Recognition of an Inovirus Gp2 family protein by a nanobody

This site on an Inovirus Gp2 family protein poses a mixed chemical problem. Its strands, loops and helices present both nonpolar side chains and backbone polar groups, so a binder must cover the former while giving the latter hydrogen-bond partners. The structures and binding effects described here, however plausible, are computed predictions and have not been measured.

Target sequence: MDNSNSAEMFQVSRNKLGYFLYQNHALPVYEWSRGMIRPEPKIMRSILDTVLEMFSRSTKVLVVRFDLHVKEHSETNLILSKFSKMLTKKLLKNYAKTWFHLIWVCEHGHSPCQHYHCVLMANGQKISHPGKLNKLMAMCWHEVSGGTFSLPANCYYIWRLGNNKLFGQIIYRLSYLAKNTTKKRFNMYTKRHGNRRILGDQQKQNKTLTQLLPMIN

Starting nanobody: QLQLQESGPGLVKPSETLSLTCTVSGGSIIIRNILWSWIRQPPGKGLEWIGHIDYSGSTNYNPSLENRVTISVDTSKNQFSLKLSSVTAADTAVYYCARLRRLQFGFLYLDYRGQGTLVTVSS

This is the structural model for those sequences.
Amino acid sequence: MDNSNSAEMFQVSRNKLGYFLYQNHALPVYEWSRGMIRPEPKIMRSILDTVLEMFSRSTKVLVVRFDLHVKEHSETNLILSKFSKMLTKKLLKNYAKTWFHLIWVCEHGHSPCQHYHCVLMANGQKISHPGKLNKLMAMCWHEVSGGTFSLPANCYYIWRLGNNKLFGQIIYRLSYLAKNTTKKRFNMYTKRHGNRRILGDQQKQNKTLTQLLPMIN
Amino acid sequence: QLQLQESGPGLVKPSETLSLTCTVSGGSIIIRNILWSWIRQPPGKGLEWIGHIDYSGSTNYNPSLENRVTISVDTSKNQFSLKLSSVTAADTAVYYCARLRRLQFGFLYLDYRGQGTLVTVSS
């Protein structure tokens, strides 16, 4: 875990600044060294669409960033599915009638085993600190995988609708999950990312980014 | 009412320079907190920001393109332009000029866009 990354992520570099275009906005994105600068468009759109969905349900969202490391290599993401199912059961038992949204991206990096960059978004009106959530997630991951659950620096945010500075910082932070690594996918039949709604009220229509940021200065 | 219109060749040969001009009418190019911008959309792909320039000539370019991109402004003609050197088939796209409004915290808002012009890179 690297504390310097949180400071660097909120200091936009004039030499390597990039923008992702979404719904008439140009959003600053995390620039990856070594010339790989473009976020994966599908992953980036998935993140942004999820953000709009979350703020269509509540004016306050808890955002928790975490990483999952497997103990043994796997050709599939079945272990992520097991994690998600167990987590859903624990959330039902520990929290009444609220919603969560899990986003994950699979990456191999320099290790022979895959790891997952993850975000859990939750109803910030019901859950104001991630402590219990982190415990539940760590327990679920250890149970299904025997692997490591870890928290990067600045691993959570309480995000209120109308806080445009924090909005920019969080979107910039989350763009890391969309980084284009140039490495070949391990298996063409296995998804590189996933997006799962866990519990919650049905929403008929998501807000647009313009609706979330009506006071653009 | 402000309007932006792209002009330039629709066909460019590989290794040559793509050159486009955007004419701004119904308003002045000399305006604070505005970034005169080039955007493109390759076939079947999303929009890609190329770069922008303010009226004083200060530029910012997409790092993936910066060694091939030059954006310039001509305030006397109320125009700004794009040159993209050493083109390949990957540079085939619909090119748009656009006006981006500078906001706090690094955000930019696209309030006007041209109709776009297709540029094909082909032998």

Numbering is sequential along each chain, not an antibody scheme. Initially, nanobody framework residues Ile39, Leu47 and Trp49 gather around target Leu21, while the CDR3 loop hydrogen-bonds to the target backbone. All mutations lie in CDR3 unless noted.

1. Leu103Asp+Phe107Tyr replaces a leucine that grazes target Ile216 and a ring resting on target Pro28, Phe167, Gly168 and Leu213. If these mutations are introduced, the target is predicted to find a far looser partner. No reliable binding geometry emerges, perhaps because the added polar groups are costly to strip of water.

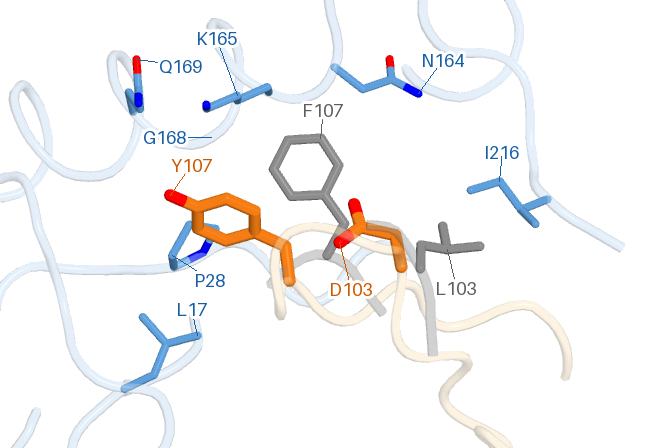
Phe107Tyr and Leu103Asp, with old side chains gray, new ones orange, and target residues, including Pro28, Gly168 and Ile216, blue. In every panel, a dashed line is a polar contact in that particular model; the text follows the consensus of the predictions, so the two can differ.

2. Asn60Phe+Phe107Tyr pairs the same ring change with replacement of a CDR2 asparagine that brushes target Leu17 and Tyr19. Against the running best, the variant loses on predicted affinity. Phe60 meets target Arg14, and Tyr107 hydrogen-bonds to the backbone of target Asn164 and Gly168. The nanobody shifts, however, and lost packing on target Leu213, Ala26 and Arg38 may outweigh these gains.

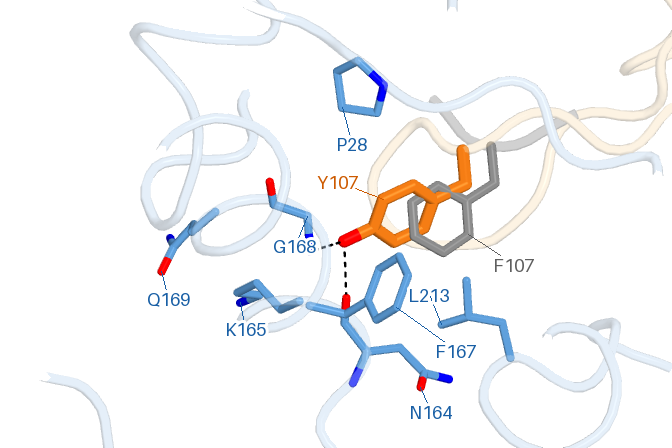
Phe107Tyr beside target Pro28, Asn164, Phe167 and Gly168.

3. Phe105Asn+Phe107Tyr combines the tyrosine with removal of a ring lying against target Asn164 and Lys165. Modelled recognition is much poorer than in the running best, with no dependable placement. Tyr107 is common to every loss so far, making it suspect, though never tested alone.

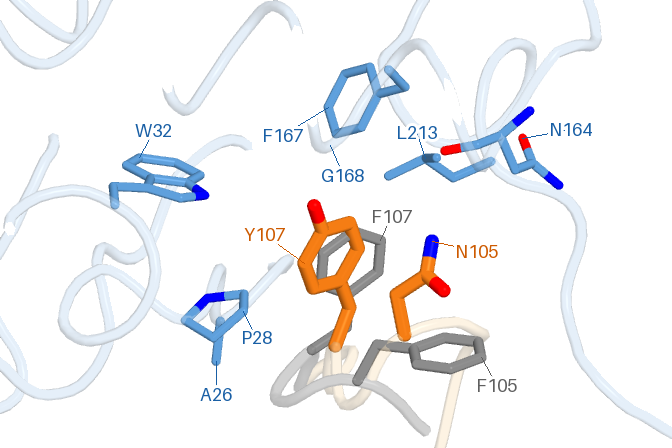
Phe107Tyr and Phe105Asn with target Pro28, Asn164 and Phe167.

4. Leu103Phe+Phe107Ser adds a ring near target Ile216 and removes the one against target Phe167. The computed complex is less tight than that of the running best. The nanobody shifts, with Phe103 covering target His25, Leu213, Pro214 and Met215. Ser107 only skims the surface, suggesting that the new packing cannot repay what is lost.

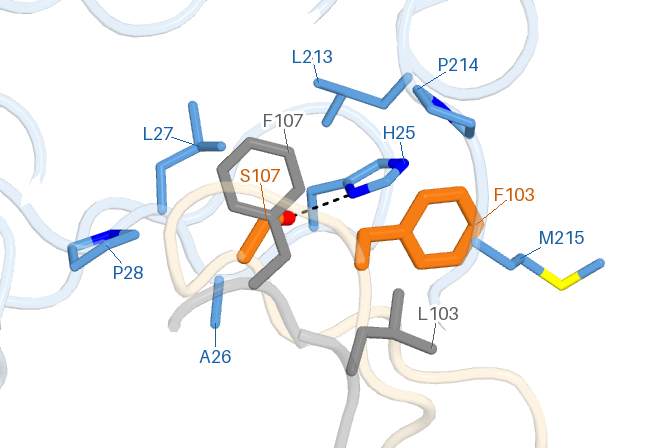
Phe107Ser and Leu103Phe with target His25, Pro28, Leu213 and Met215.

5. Asn60Val+Tyr109Thr changes the CDR2 residue near target Leu17 and a tyrosine lying on target Asn24 and His25. The expectation is that binding weakens greatly. No convincing complex forms, possibly because threonine is too short to cover the tyrosine's patch.

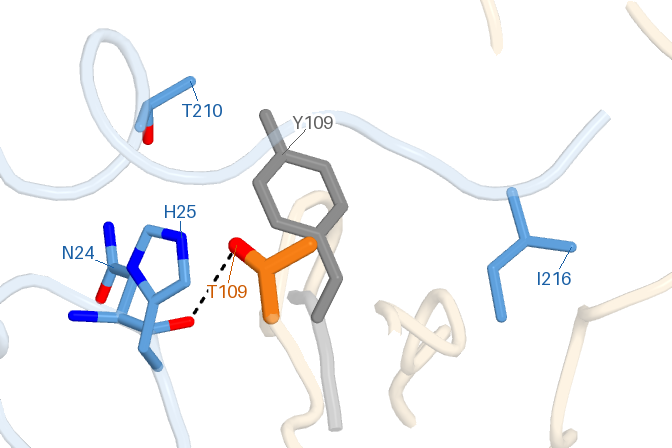
Tyr109Thr beside target Asn24 and His25.

6. Leu103Phe+Phe105Tyr enlarges the residue near target Ile216 and adds a hydroxyl to the ring on target Asn164 and Lys165. The pair makes the nanobody a far worse predicted binder. Its placement is uncertain, so contacts cannot explain why such conservative changes cost so much.

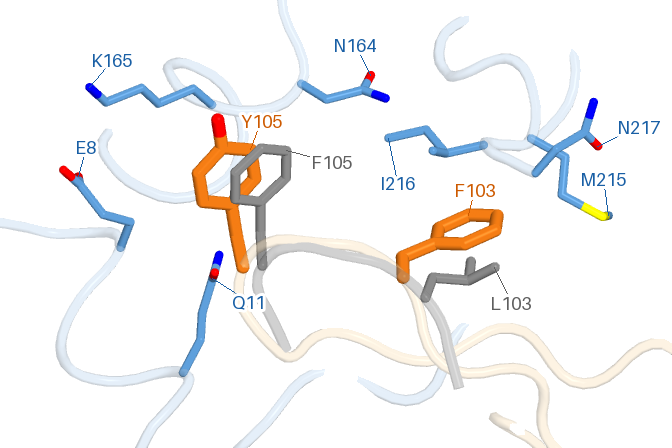
Phe105Tyr and Leu103Phe with target Asn164, Lys165 and Ile216.

7. Gln104Ser+Tyr109Pro alters a glutamine with no lasting target contact and the tyrosine on target Asn24 and His25. With both installed, the target is expected to hold the nanobody much more loosely. No clear orientation results. Proline may distort the backbone between binder residues 108 and 110, both hydrogen-bond partners of the target.

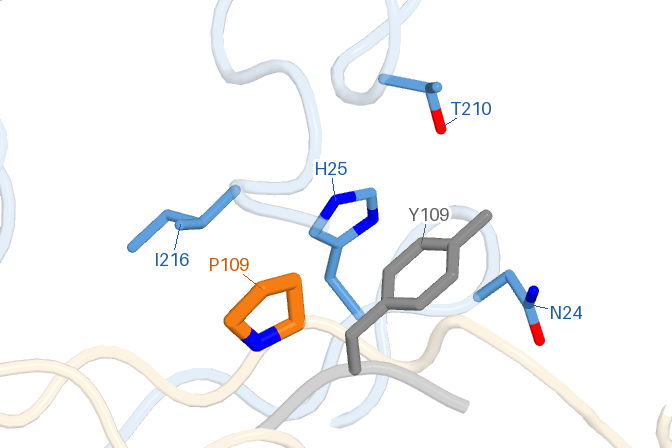
Tyr109Pro beside target Asn24 and His25.

8. Leu103Ser+Gln104Ser shortens two residues whose only contact is the leucine's light touch on target Ile216. The variant loses heavily to the running best on computed affinity and cannot be placed reliably. The sparse original contacts do not explain this; altered loop conformation is one possibility.

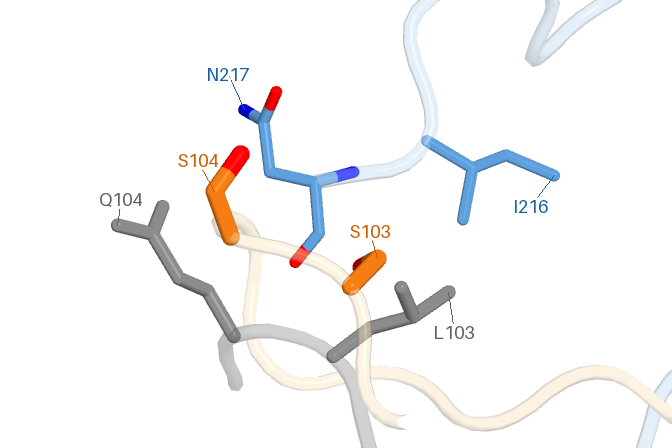
Leu103Ser+Gln104Ser laid onto the earlier design's pose, near target Ile216 and Asn217.

9. Gly106Phe+Tyr109Asp replaces a glycine skirting target Tyr19, Ala26 and Pro28, and the tyrosine on target Asn24 and His25. Predicted recognition is far poorer than in the running best, without a settled geometry. Crowding at binder position 106, loss of the ring at 109, or both could be responsible.

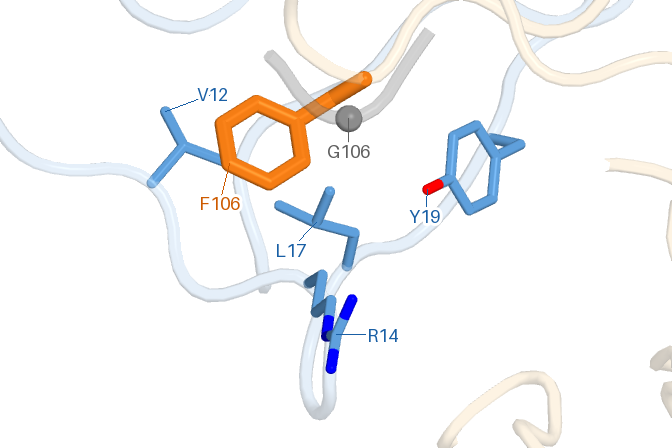
Gly106Phe with target Val12, Arg14, Leu17 and Tyr19.

10. Leu103Asp+Phe107Thr changes the leucine near target Ile216 and the ring on target Pro28 and Phe167. The modelled complex is much less tight than that of the running best, and its arrangement is unresolved. A charge and a hydroxyl probably suit these largely nonpolar surroundings badly.

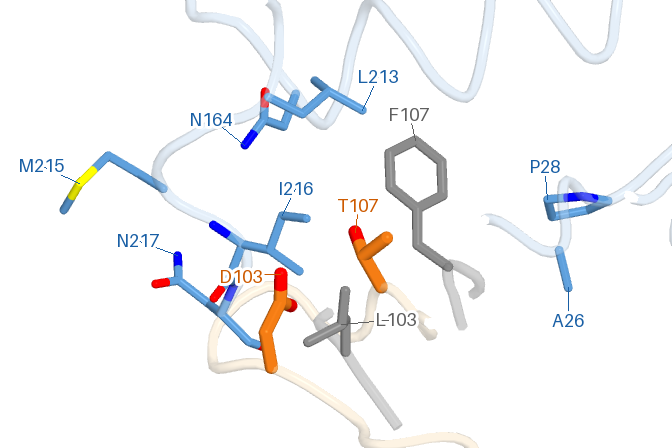
Leu103Asp+Phe107Thr laid onto the earlier design's pose, near target Pro28, Leu213 and Ile216.

11. Leu103His+Phe107Val replaces the same two side chains, near target Ile216 and on target Phe167. The prediction is that binding stays about the same, so the starting design remains the running best. His103 contacts target Leu213 and Met215 and hydrogen-bonds to the former's backbone, while Val107 meets target His25, Leu27 and Phe167. These contacts may offset the missing phenyl ring.

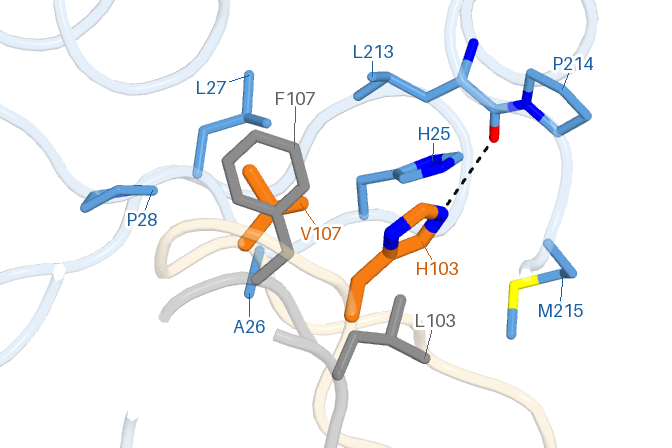
Phe107Val and Leu103His with target His25, Leu27, Leu213 and Met215.

12. Leu103Asp+Leu110Phe changes the leucine near target Ile216 and another that lies against target Asn24, sharing a backbone hydrogen bond with it. These mutations make predicted binding far worse, leaving no trustworthy geometry. Asp103 again accompanies a large loss, though bulk at binder position 110 may contribute.

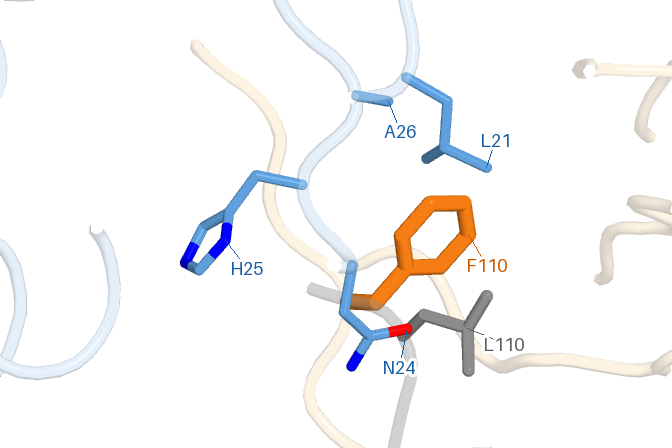
Leu110Phe with target Leu21, Asn24 and His25.

13. Gly106Ala+Phe107Val adds a methyl near target Tyr19, Ala26 and Pro28 and shrinks the side chain on target Phe167. If both are introduced, the target is predicted to find a tighter partner, and this variant becomes the running best. Ala106 rests on target Pro28, Val107 meets target Leu27 and Phe167, and binder Asn60 gains a hydrogen bond to the backbone of target Leu17. Alanine plausibly restores the proline contact that valine gives up.

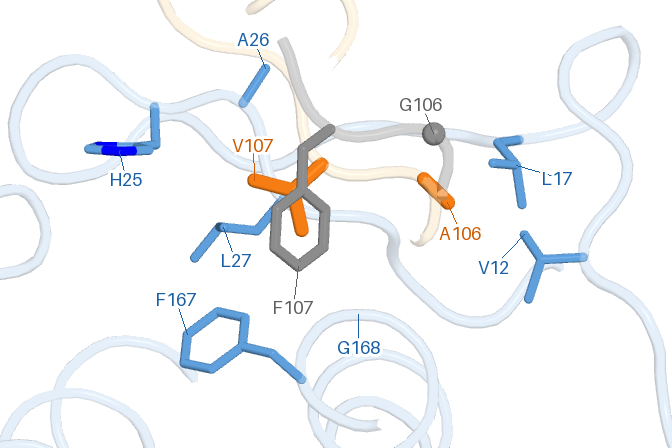
Phe107Val and Gly106Ala with target Ala26, Leu27 and Phe167.

14. Leu108Phe+Leu110Ile changes two leucines that hydrogen-bond, backbone to backbone, with target Ala26 and Asn24 respectively. Each also packs against its partner, and Leu108 touches target Tyr19. Against the running best, the variant wins on predicted affinity and is carried forward. Both hydrogen bonds persist, with Phe108 on target Tyr19 and Ile110 on target Asn24, although packing on target Ala26 and Lys165 is lost. Contact between aromatic rings may help, as may isoleucine's preference for an extended backbone.

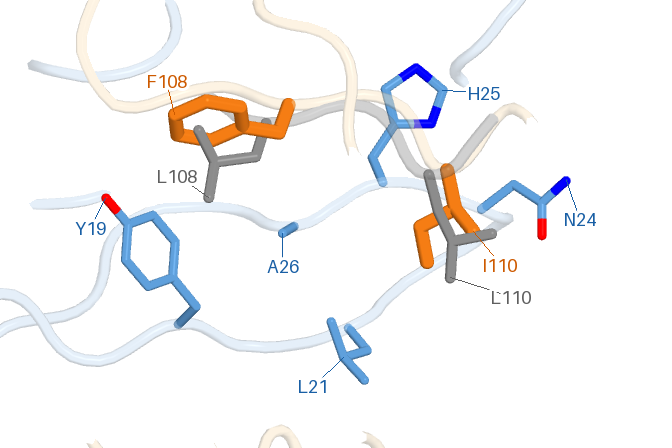
Leu108Phe+Leu110Ile with target Tyr19, Asn24 and Ala26.

15. Phe108Leu+Ile110Tyr restores leucine against target Tyr19 and enlarges the residue on target Asn24. Computed recognition is much poorer than in the running best. Yet both backbone bonds survive, Leu108 regains packing on target Ala26, and Tyr110 additionally reaches target His25. The contacts do not explain the loss.

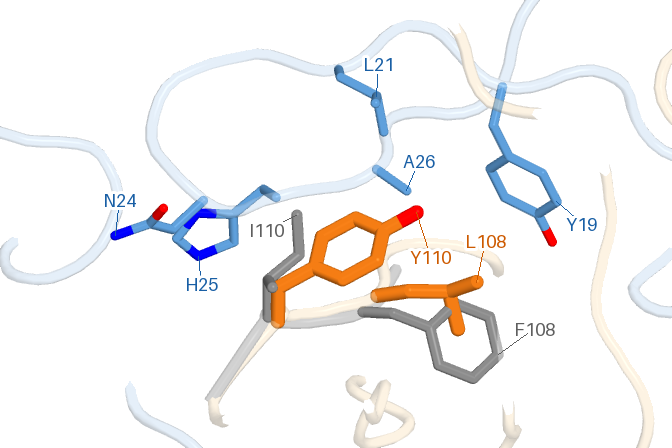
Ile110Tyr and Phe108Leu with target Tyr19, Asn24, His25 and Ala26.

16. Val107Leu+Ile110Gln lengthens a valine that now only brushes target Ala26, Leu27, Pro28, Gly168 and Leu213, and makes the residue on target Asn24 polar. The predicted complex is far less tight than that of the running best, with no well-defined arrangement. Both mutations remove beta-branching, which may help keep the loop extended.

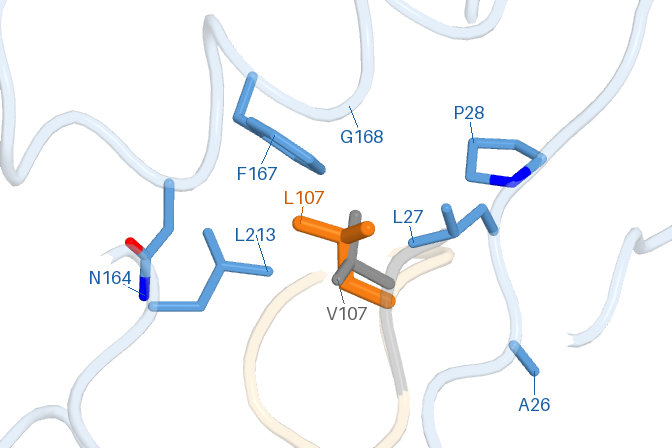
Val107Leu with target Leu27, Pro28, Phe167 and Leu213.

The overall best design comes from step 14 and carries Gly106Ala+Phe107Val+Leu108Phe+Leu110Ile. Its predicted binding is far better than that of the starting nanobody, with moderate confidence in the modelled interface.

Final nanobody: QLQLQESGPGLVKPSETLSLTCTVSGGSIIIRNILWSWIRQPPGKGLEWIGHIDYSGSTNYNPSLENRVTISVDTSKNQFSLKLSSVTAADTAVYYCARLRRLQFAVFYIDYRGQGTLVTVSS

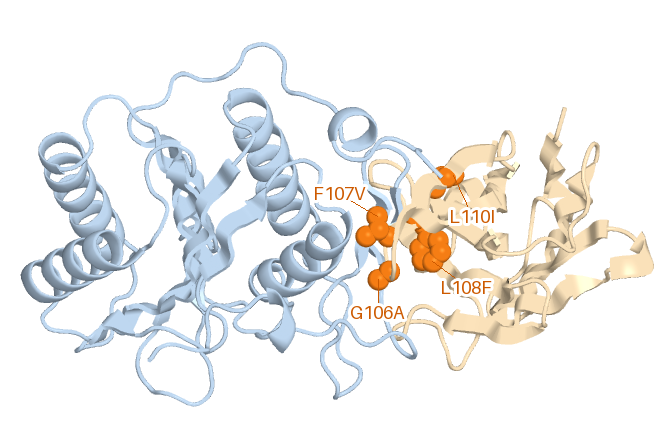
The final complex, with the target pale blue, the binder pale orange and the mutated side chains as orange spheres.

The predictions favor a binder whose residues 108 and 110 pair with the backbone of target Ala26 and Asn24. Around this core, nonpolar framework residues cover target Leu21, binder Glu48 forms a salt bridge with target Arg38, and binder Asn60 bonds to the backbone of target Leu17. Binder Leu103 and Gln104 reach target Met215 and Asn164, respectively.

Along CDR3, the favored side chains are a small alanine at 106 against target Pro28, a compact nonpolar valine at 107, an aromatic ring at 108 against target Tyr19, tyrosine at 109 over target Asn24 and His25, and beta-branched isoleucine at 110. The predictions disfavor aspartate at binder position 103, hydroxyl-bearing residues at 107, loss of the ring at 109, and aromatic or polar residues at 110. Because every step changes two residues, each individual preference remains an inference.